# Side-chain changes at the interface of a minibinder with GluQRS

The target is the tRNA glutamyl-Q(34) synthetase GluQRS from Thiomicrospira: MQNYVGRFAPSPSGALHFGSLIAATASYLDARANKGLWLVRIDDLDTPRVVQHAIPTLLQQLEDYGFHWDKAVFYQSQHPQRYEDALQQLLSQQQAYPCDCSRKQLQQRTGSTVYDGFCRHKQLTADRDHAIRYKIDGRQPLSYPDLIQGEQSINPITSLGDFIIKRRDGFIGYHLACALDDLEQGITHVIRGYDLMGSSFAQQLITHAFAAKTLAYGHHPIAVNNQQVKLSKSAASPAIVKQDAIDNLFNVLKFLNQNPPAALQTANLDALWQWAIANWQRDRIPAKAEIGHLSL

The starting design is a helical minibinder of 84 residues: MTLEEILKSLSEKDLVEYQIQLRKYIKENASEEVADAFFEMYDEMENNQATDEEFVEAIAKFFKENLGIDLTEEEVDKILDIYW

A model of the two together, with the target as the first chain:
């Protein structure tokens, strides 16, 4: 049986850029260095957000950069009943409940975005006009050994709260969809950017609830422009282009502290990938949230 | 539709249509890239449980910088609620 199944799961909101290339490269190399599978999933369940032409574009970018995914590409949008069935199971088991609180009501009541459980006992009916929240059982700390960032621990009541698994607009929430897909695809290792590290606790609660399964998670640093613009909310990163594949991948290897030899900059793409896979060391990736990169 | 008309429609029950019209508005008054950036920013903040103050600041800044619009406090609150 395959011991390692990893994945890259982009939202199809646009073309790939340097930040998403880091995530694709890190997950790919960790899978290949462990002789594992690397799957691609398109997180296209939230249809108002899907840019239809982005899907073939991002897949072409992966091919242009020499990525080879295993099995068929998984599309969330092709499996809507699976998420609804899981949601109904949680509701029937009283592991989820409907909620009609607004963000403003929560803030006024608690001063926080961490949900306090107000609707747990309201006996609202689960219908399209209410959000659905996951009911967190117990007050024990949640912890896991992040493959890159080390031991992570939170108090589930004060740091996470009963998080939304179905939005009021009727779409299944990110945490539920992601966790269910990782189970369905047999994912064993999730390597992704630090911007998603907070999501790991919610997703682990869900994977444990459905399958008593623990996935391995590792979160690499996010690239920030000159340390002054975190996540570049005011400026979109330029799309990666085929002509820059060698230079961009070399810079990703440097970002991940893999110490690539300068000769790779004049090598062909196959030689770069052969070196990267043979020399991959996950433990060289800095245990940091962010790293400044002037060439972003 | 005008931004005012879109925001007034939030009291309607069709949040999906509201999100579609808001995206269309940003696309038509700036670009598809800017519309994509807005919803990516929003989703990231929601997934990381950003505070209301962080959301309000980010939304107001985004509209000012990318659309040249000075949103009122009421308008920001309506945009803040697009998923709730």
């Amino acid at each position: 049986m395959q011991n390692y199944v990893g994945r890259f799961a982009p939202s199809p909101s646009g073309a790939l850029h340097f930040g998403s290339l880091i995530a694709a490269t890190a997950s790919y190399l960790d899978a290949r260095a462990n002789k594992g599978l690397w799957l691609v999933r398109i997180d296209d369940l939230d249809t108002p957000r899907v840019v239809q032409h982005a899907i073939p574009t991002l897949l072409q970018q992966l091919e242009d950069y020499g990525f080879h995914w295993d099995k068929a590409v998984f599309y969330q949008s092709q499996h809507p009943q699976r998420y609804e069935d899981a949601l109904q199971q949680l509701l029937s088991q009283q592991q989820a409940y409907p909620c009609d609180c607004s963000r403003k009501q929560l803030q006024q009541r608690t001063g926080s975005t961490v949900y306090d459980g107000f609707c747990r006992h309201k006996q609202l009916t689960a219908d399209r006009d209410h959000a659905i929240r996951y009911k967190i059982d117990g007050r024990q700390p949640l912890s896991y050994p992040d493959l890159i960032q080390g031991e992570q621990s939170i108090n589930p009541i004060t740091s996470l709260g009963d998080f939304i698994i179905k939005r009021r607009d009727g779409f299944i929430g990110y945490h539920l969809a992601c966790a269910l897909d990782d189970l369905e695809q047999g994912i064993t290792h999730v390597i992704r950017g630090y911007d998603l590290m907070g999501s790991s606790f919610a997703q682990q609660l869900i994977t444990h609830a459905f399958a008593a399964k623990t996935l391995a998670y590792g979160h690499h640093p996010i690239a920030v422009n000159n340390q002054q613009v975190k996540l570049s909310k005011s400026a979109a990163s330029p799309a990666i282009v085929k002509q820059d594949a060698i230079d961009n991948l070399f810079n990703v290897l440097k970002f991940l502290n893999q110490n690539p030899p300068a000769a790779l900059q004049t090598a062909n793409l196959d030689a770069l990938w052969q070196w990267a896979i043979a020399n991959w060391q996950r433990d060289r990736i800095p245990a940091k949230a962010e790293i400044g990169h002037l060439s972003l | 539709m005008t931004l005012e008309e879109i925001l007034k429609s939030l009291s309607e029950k069709d949040l999906v249509e509201y999100q579609i019209q808001l995206r269309k508005y940003i696309k038509e008054n700036a670009s598809e890239e800017v519309a994509d950036a807005f919803f990516e920013m929003y989703d990231e903040m929601e997934n990381n449980q950003a505070t209301d103050e962080e959301f309000v600041e980010a939304i107001a800044k985004f509209f000012k910088e990318n659309l040249g619009i000075d949103l009122t406090e009421e308008e920001v609150d309506k945009i803040l609620d697009i998923y709730w």

The site consists largely of loops and helices and is rich in arginine. Binder helix 2 lies against the target loop carrying Arg168, Asp169 and Phe171. Helix 3 runs past the target's Ser13 and Arg49 toward Tyr174 and Asp195, while helices 4 and 5 and the binder's C-terminus gather around target Arg103.

Every structure described here, and every effect on binding, is predicted by computation rather than measured. Each variant is made from, and compared with, the best design up to that point, called the template.

## The C-terminus and helix 3

W84I scores below the starting design, which remains the template. The binder's terminal Trp84 rests against target Cys101, Ser102, Arg103 and Ile164, and its backbone hydrogen-bonds to Arg168. With isoleucine the binder cannot be placed reliably, so there are no new contacts to compare. A small branched side chain plausibly fails to cover the surface that the flat indole spans.

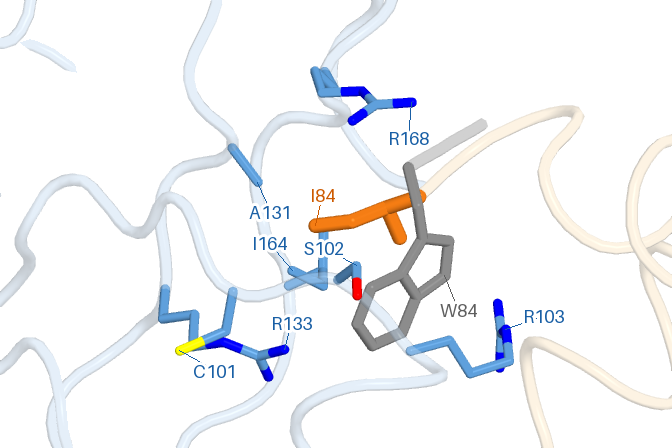
W84I near target Cys101, Ser102, Arg103 and Ile164, with the old side chain in gray, the new one in orange and target residues in blue. In every panel, a dashed line is a polar contact in that particular model; only those that persist from model to model count as bonds in the text.

D43R gives a predicted gain and is carried forward. In helix 3, the binder's Asp43 forms a salt bridge with target Arg49, whereas the longer arginine reaches target Ser11, lying against it and hydrogen-bonding to it. Hydrogen bonds also appear elsewhere, to target Ser199, Arg168 and Cys101, while others to Ser13 and Arg49 disappear. The benefit may therefore reflect a wider resettling of the binder as well as the arginine's reach.

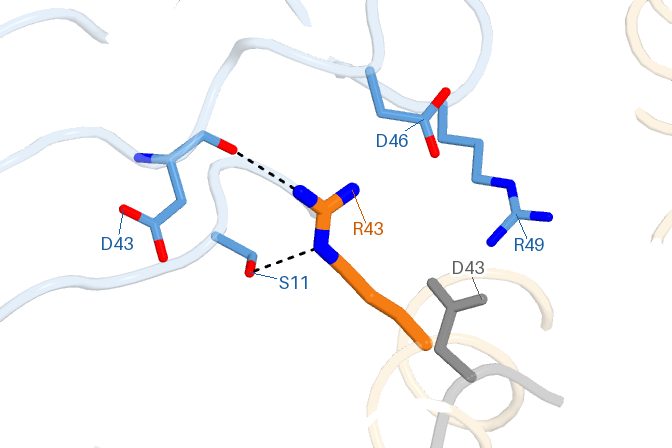
D43R beside target Ser11, Asp43, Asp46 and Arg49.

N48M scores above the template and replaces it. At the end of binder helix 3, Asn48 touches target Asp195 and hydrogen-bonds to its backbone. Methionine gives up the bond but keeps the contact, and binder Val16 settles against target Phe171. A flexible nonpolar side chain may suit this position because it costs less to remove from water than an amide does.

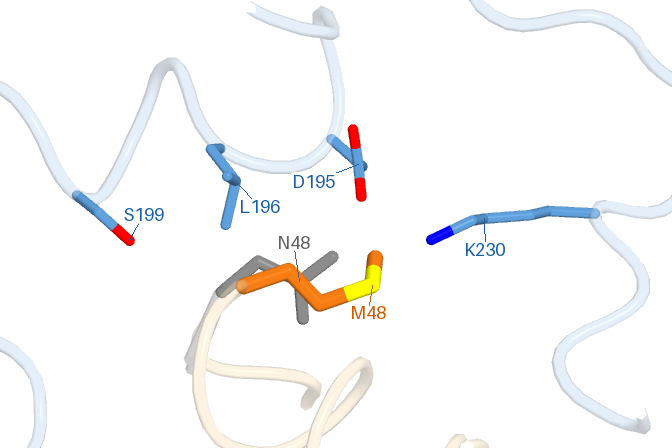
N48M with target Asp195, Leu196, Ser199 and Lys230.

E40A/N47K brings a predicted gain, and both changes enter the template. Binder Glu40 contacts target Ser13 and hydrogen-bonds to His17, whereas alanine only grazes Ser13. Binder Lys47 retains the asparagine's contact with target Tyr174 and its backbone hydrogen bond to Ser199, adding a hydrogen bond to Ser11 and packing against Leu196. Nearby, binder Arg43 gains a salt bridge with target Asp46. This variant alone cannot show which change matters.

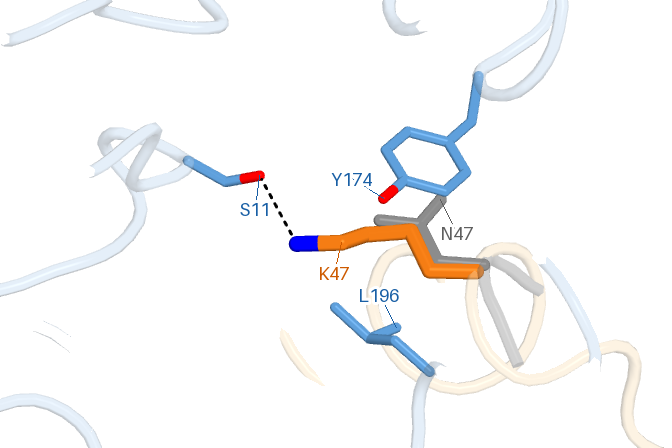
N47K among target Ser11, Tyr174 and Leu196.

The reversion K47N scores level with the template, so Lys47 stays. Asparagine loses the contacts with target Ser11 and Leu196 but holds those with Tyr174 and Ser199. Because this variant still carries Ala40, it points to E40A as the main source of the preceding gain. Perhaps a small neutral residue fits beside target Ser13 more easily than a carboxylate.

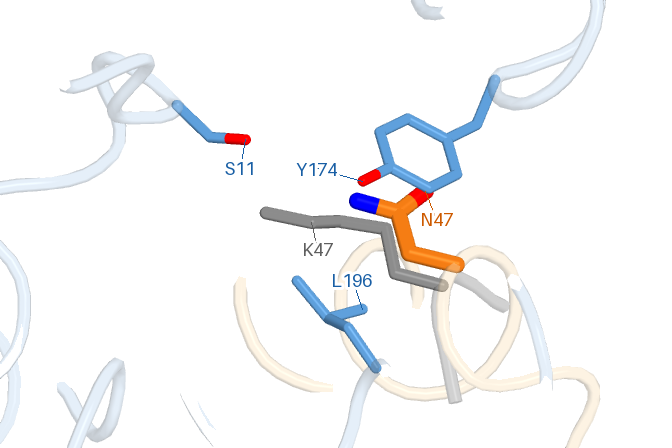
K47N among target Ser11, Tyr174 and Leu196.

## Around target Arg103

D77E makes no appreciable predicted difference and is not adopted. Either acid at this position in binder helix 5 forms a salt bridge with target Arg103, which suggests that the pairing tolerates an extra methylene group.

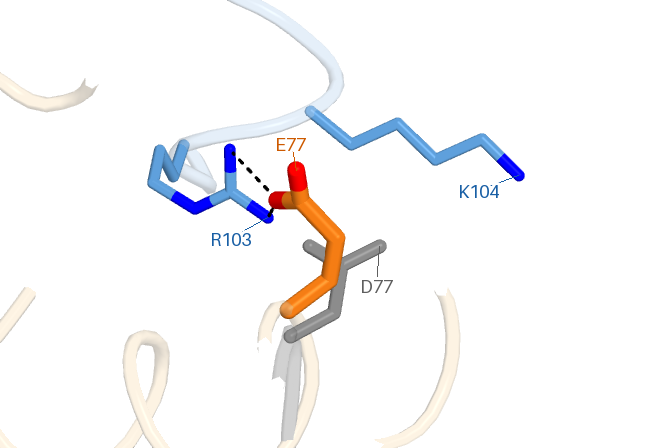
D77E facing target Arg103 and Lys104.

With D52Q, the design scores about the same, and the template is unchanged. Asp52, in binder helix 4, contacts target Arg103 and Thr113, forming a salt bridge with the arginine and a hydrogen bond with Gln107. Glutamine keeps only the packing against Arg103. New contacts from binder Gln19 to target Arg49 and from binder Asp77 to target Lys104 may compensate, or the lost bonds may contribute little.

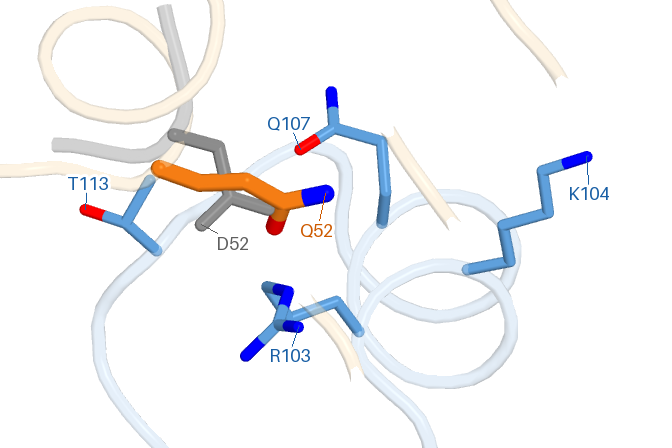
D52Q with target Arg103, Lys104, Gln107 and Thr113.

W84E produces a predicted loss, and Trp84 is retained. In this template the tryptophan lies against target Ser102, Arg103 and Leu106 and hydrogen-bonds to the backbone of Cys101. Glutamate still touches target Arg103 and makes hydrogen bonds to its backbone and to Arg168, but the broader packing is gone. Together with W84I, this suggests that a large aromatic surface serves better here than a smaller aliphatic group or a complementary charge.

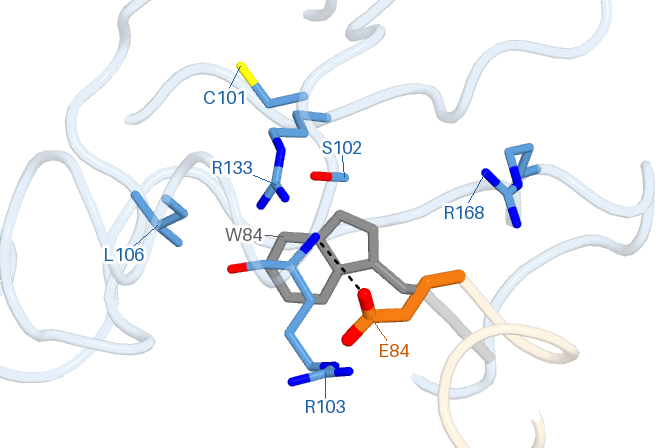
W84E beside target Cys101, Ser102, Arg103, Leu106 and Arg168.

## The Tyr174 patch and the flanking loops

R23M/K47V scores below the template and is set aside. Arg23, in binder helix 2, hydrogen-bonds to the backbone of target Pro48, whereas methionine makes no lasting contact with the target. Binder Val47 preserves the contacts with target Tyr174, Leu196 and Ser199, but its side chain cannot hydrogen-bond to Ser11. Since asparagine lacks that bond too at no evident cost, the missing Pro48 bond or valine's poor fit in helices is a likelier cause, although neither change is tested alone.

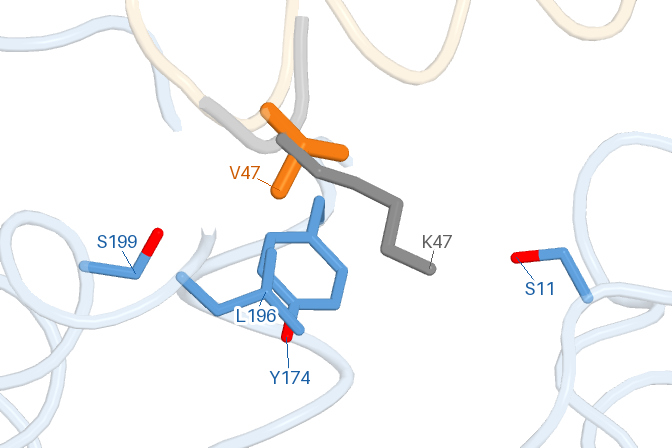
K47V with target Ser11, Tyr174, Leu196 and Ser199.

For K47F/W84E the predicted loss is large, and neither change is kept. The template's Lys47 and Trp84 engage the target around Tyr174 and Arg103 respectively, but the variant has no dependable placement from which to read contacts. The loss exceeds that of W84E alone, so phenylalanine appears to add a penalty, at least in this combination. Its rigid ring may fit poorly where a flexible chain lay.

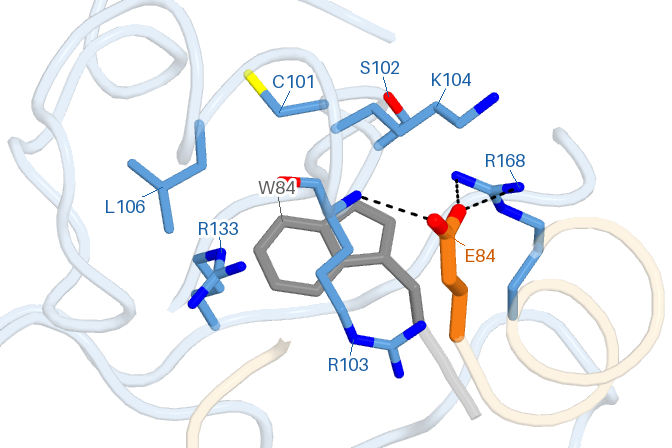
W84E, from K47F/W84E, near target Cys101, Ser102, Arg103 and Leu106.

L15N/N66H scores below the template, which stands. Leu15, in binder helix 2, nestles against target Arg168 and Asp169, while asparagine merely brushes Asp169. Binder position 66, in helix 4, has no persistent target contact with either side chain. Loss of the leucine's nonpolar packing is the more evident explanation, but an effect of His66 on the binder itself cannot be excluded.

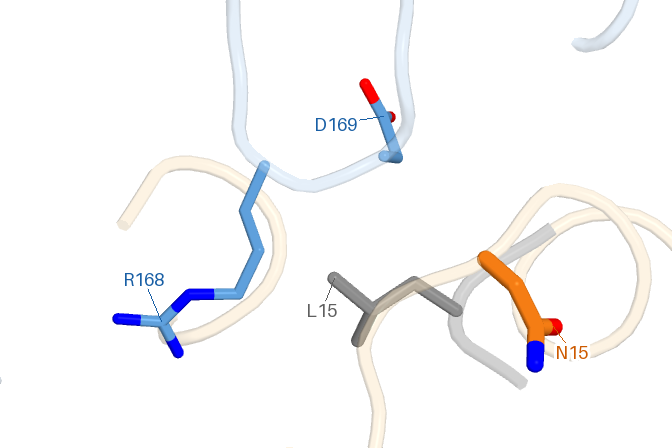
L15N next to target Arg168 and Asp169.

## Around target Arg49 and Ser11

F39I yields a predicted gain and joins the template. Both phenylalanine and isoleucine, in binder helix 3, lean on target Arg49, so the differences lie elsewhere. Binder Arg43 exchanges its salt bridge with target Asp46 for a hydrogen bond to the Arg49 backbone, and binder Glu44 gains one to target Ser11. Binder Glu46 loses its salt bridge with target Arg167, and binder Trp84 its contact with target Leu106. The smaller side chain may let the helix seat differently, though these exchanges do not clearly explain the gain.

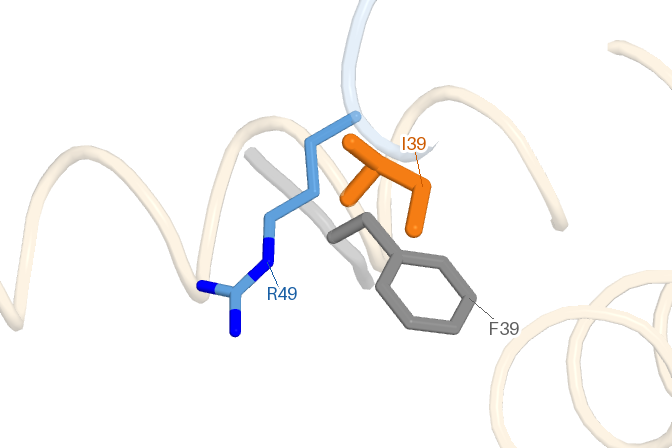
F39I against target Arg49.

Q19R/Q49N scores far below the new template and is dropped. Binder Gln19, in helix 2, hydrogen-bonds to target Asp169. Arginine turns this into a salt bridge, but also brings a positive charge close to target Arg167. In the loop after helix 3, binder Asn49 hydrogen-bonds to target His175, against which the glutamine packs. The bonds from binder Arg23 to target Pro48 and from binder Glu44 to target Ser11 are lost. Charge repulsion is a plausible cause, but the two changes cannot be separated.

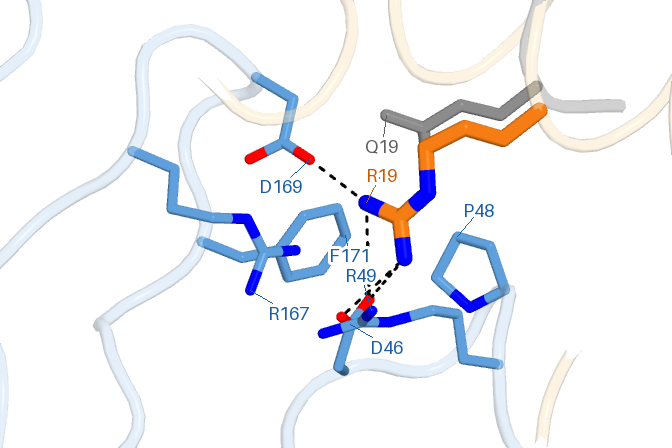
Q19R near target Arg49, Arg167, Asp169 and Phe171.

Y83W leaves the prediction essentially unchanged, and the template keeps Tyr83. Either ring, projecting from binder helix 5, rests on target Arg49. Aromatic faces generally pair well with arginine, and the larger one seems to add nothing here.

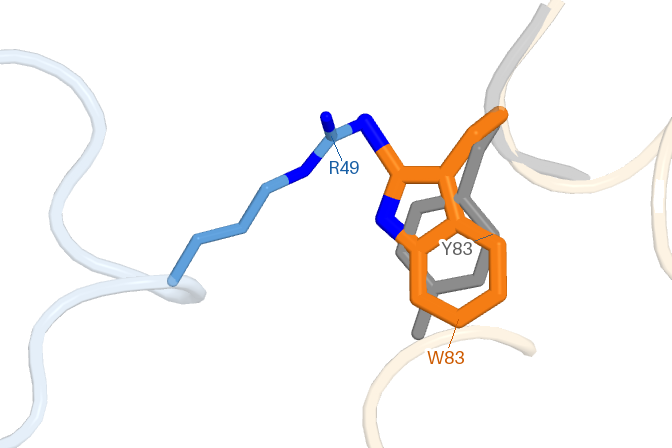
Y83W alongside target Arg49.

K47R scores on a par with the template and is not carried forward. Binder Arg47 maintains the contact with target Tyr174 and the backbone hydrogen bond to Ser199, but lacks the lysine's contacts with Ser11 and Leu196. Target Ser11 gains a hydrogen bond from binder Arg43 and loses that from Glu44. As with asparagine, the contacts particular to lysine appear dispensable.

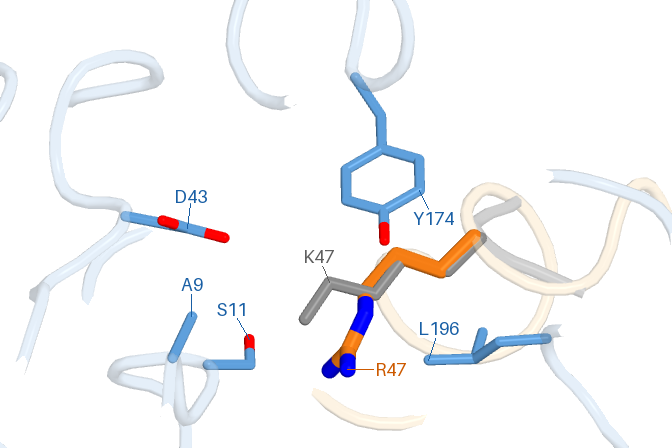
K47R with target Ala9, Ser11, Asp43, Tyr174 and Leu196.

## The interface as a whole

The best design carries F39I/E40A/D43R/N47K/N48M, scores far above the start and has a confidently predicted interface. Its sequence is: MTLEEILKSLSEKDLVEYQIQLRKYIKENASEEVADAFIAMYREMEKMQATDEEFVEAIAKFFKENLGIDLTEEEVDKILDIYW

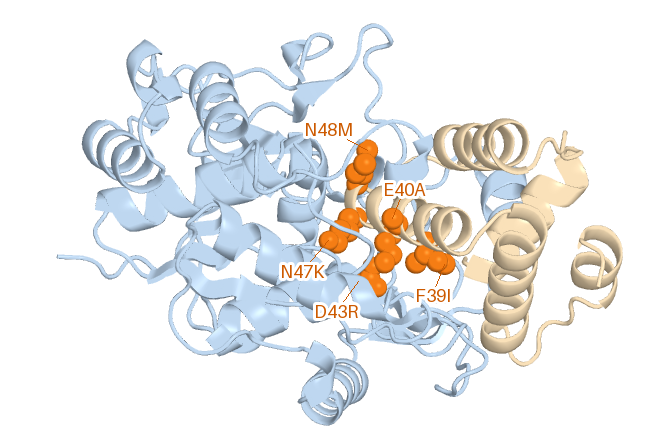
The whole final complex, with the target in pale blue, the binder in pale orange and the side chains that differ from the start as orange spheres.

Along binder helix 3, the predictions favor isoleucine over phenylalanine at 39 against target Arg49, a small residue at 40 beside target Ser13, arginine at 43 within reach of the target backbone, and methionine at 48 against target Asp195. Binder position 47, on target Tyr174, accepts lysine, arginine or asparagine about equally.

On the flanks, they favor the binder's large aromatic Trp84 against target Ser102 and Arg103. Less certainly, because the evidence comes from paired changes, they favor a nonpolar Leu15, a neutral hydrogen-bonding Gln19 and a long donor, Arg23, in binder helix 2. There is latitude for either acid at binder position 77, aspartate or glutamine at 52, and tyrosine or tryptophan at 83.

The predictions argue against isoleucine or glutamate at binder position 84 and, tentatively, against valine or phenylalanine at 47 and a positive charge at 19 near target Arg167. Although the site is rich in arginine, they give no general advantage to acidic binder residues, and appear to favor side chains whose size and reach match their immediate surroundings.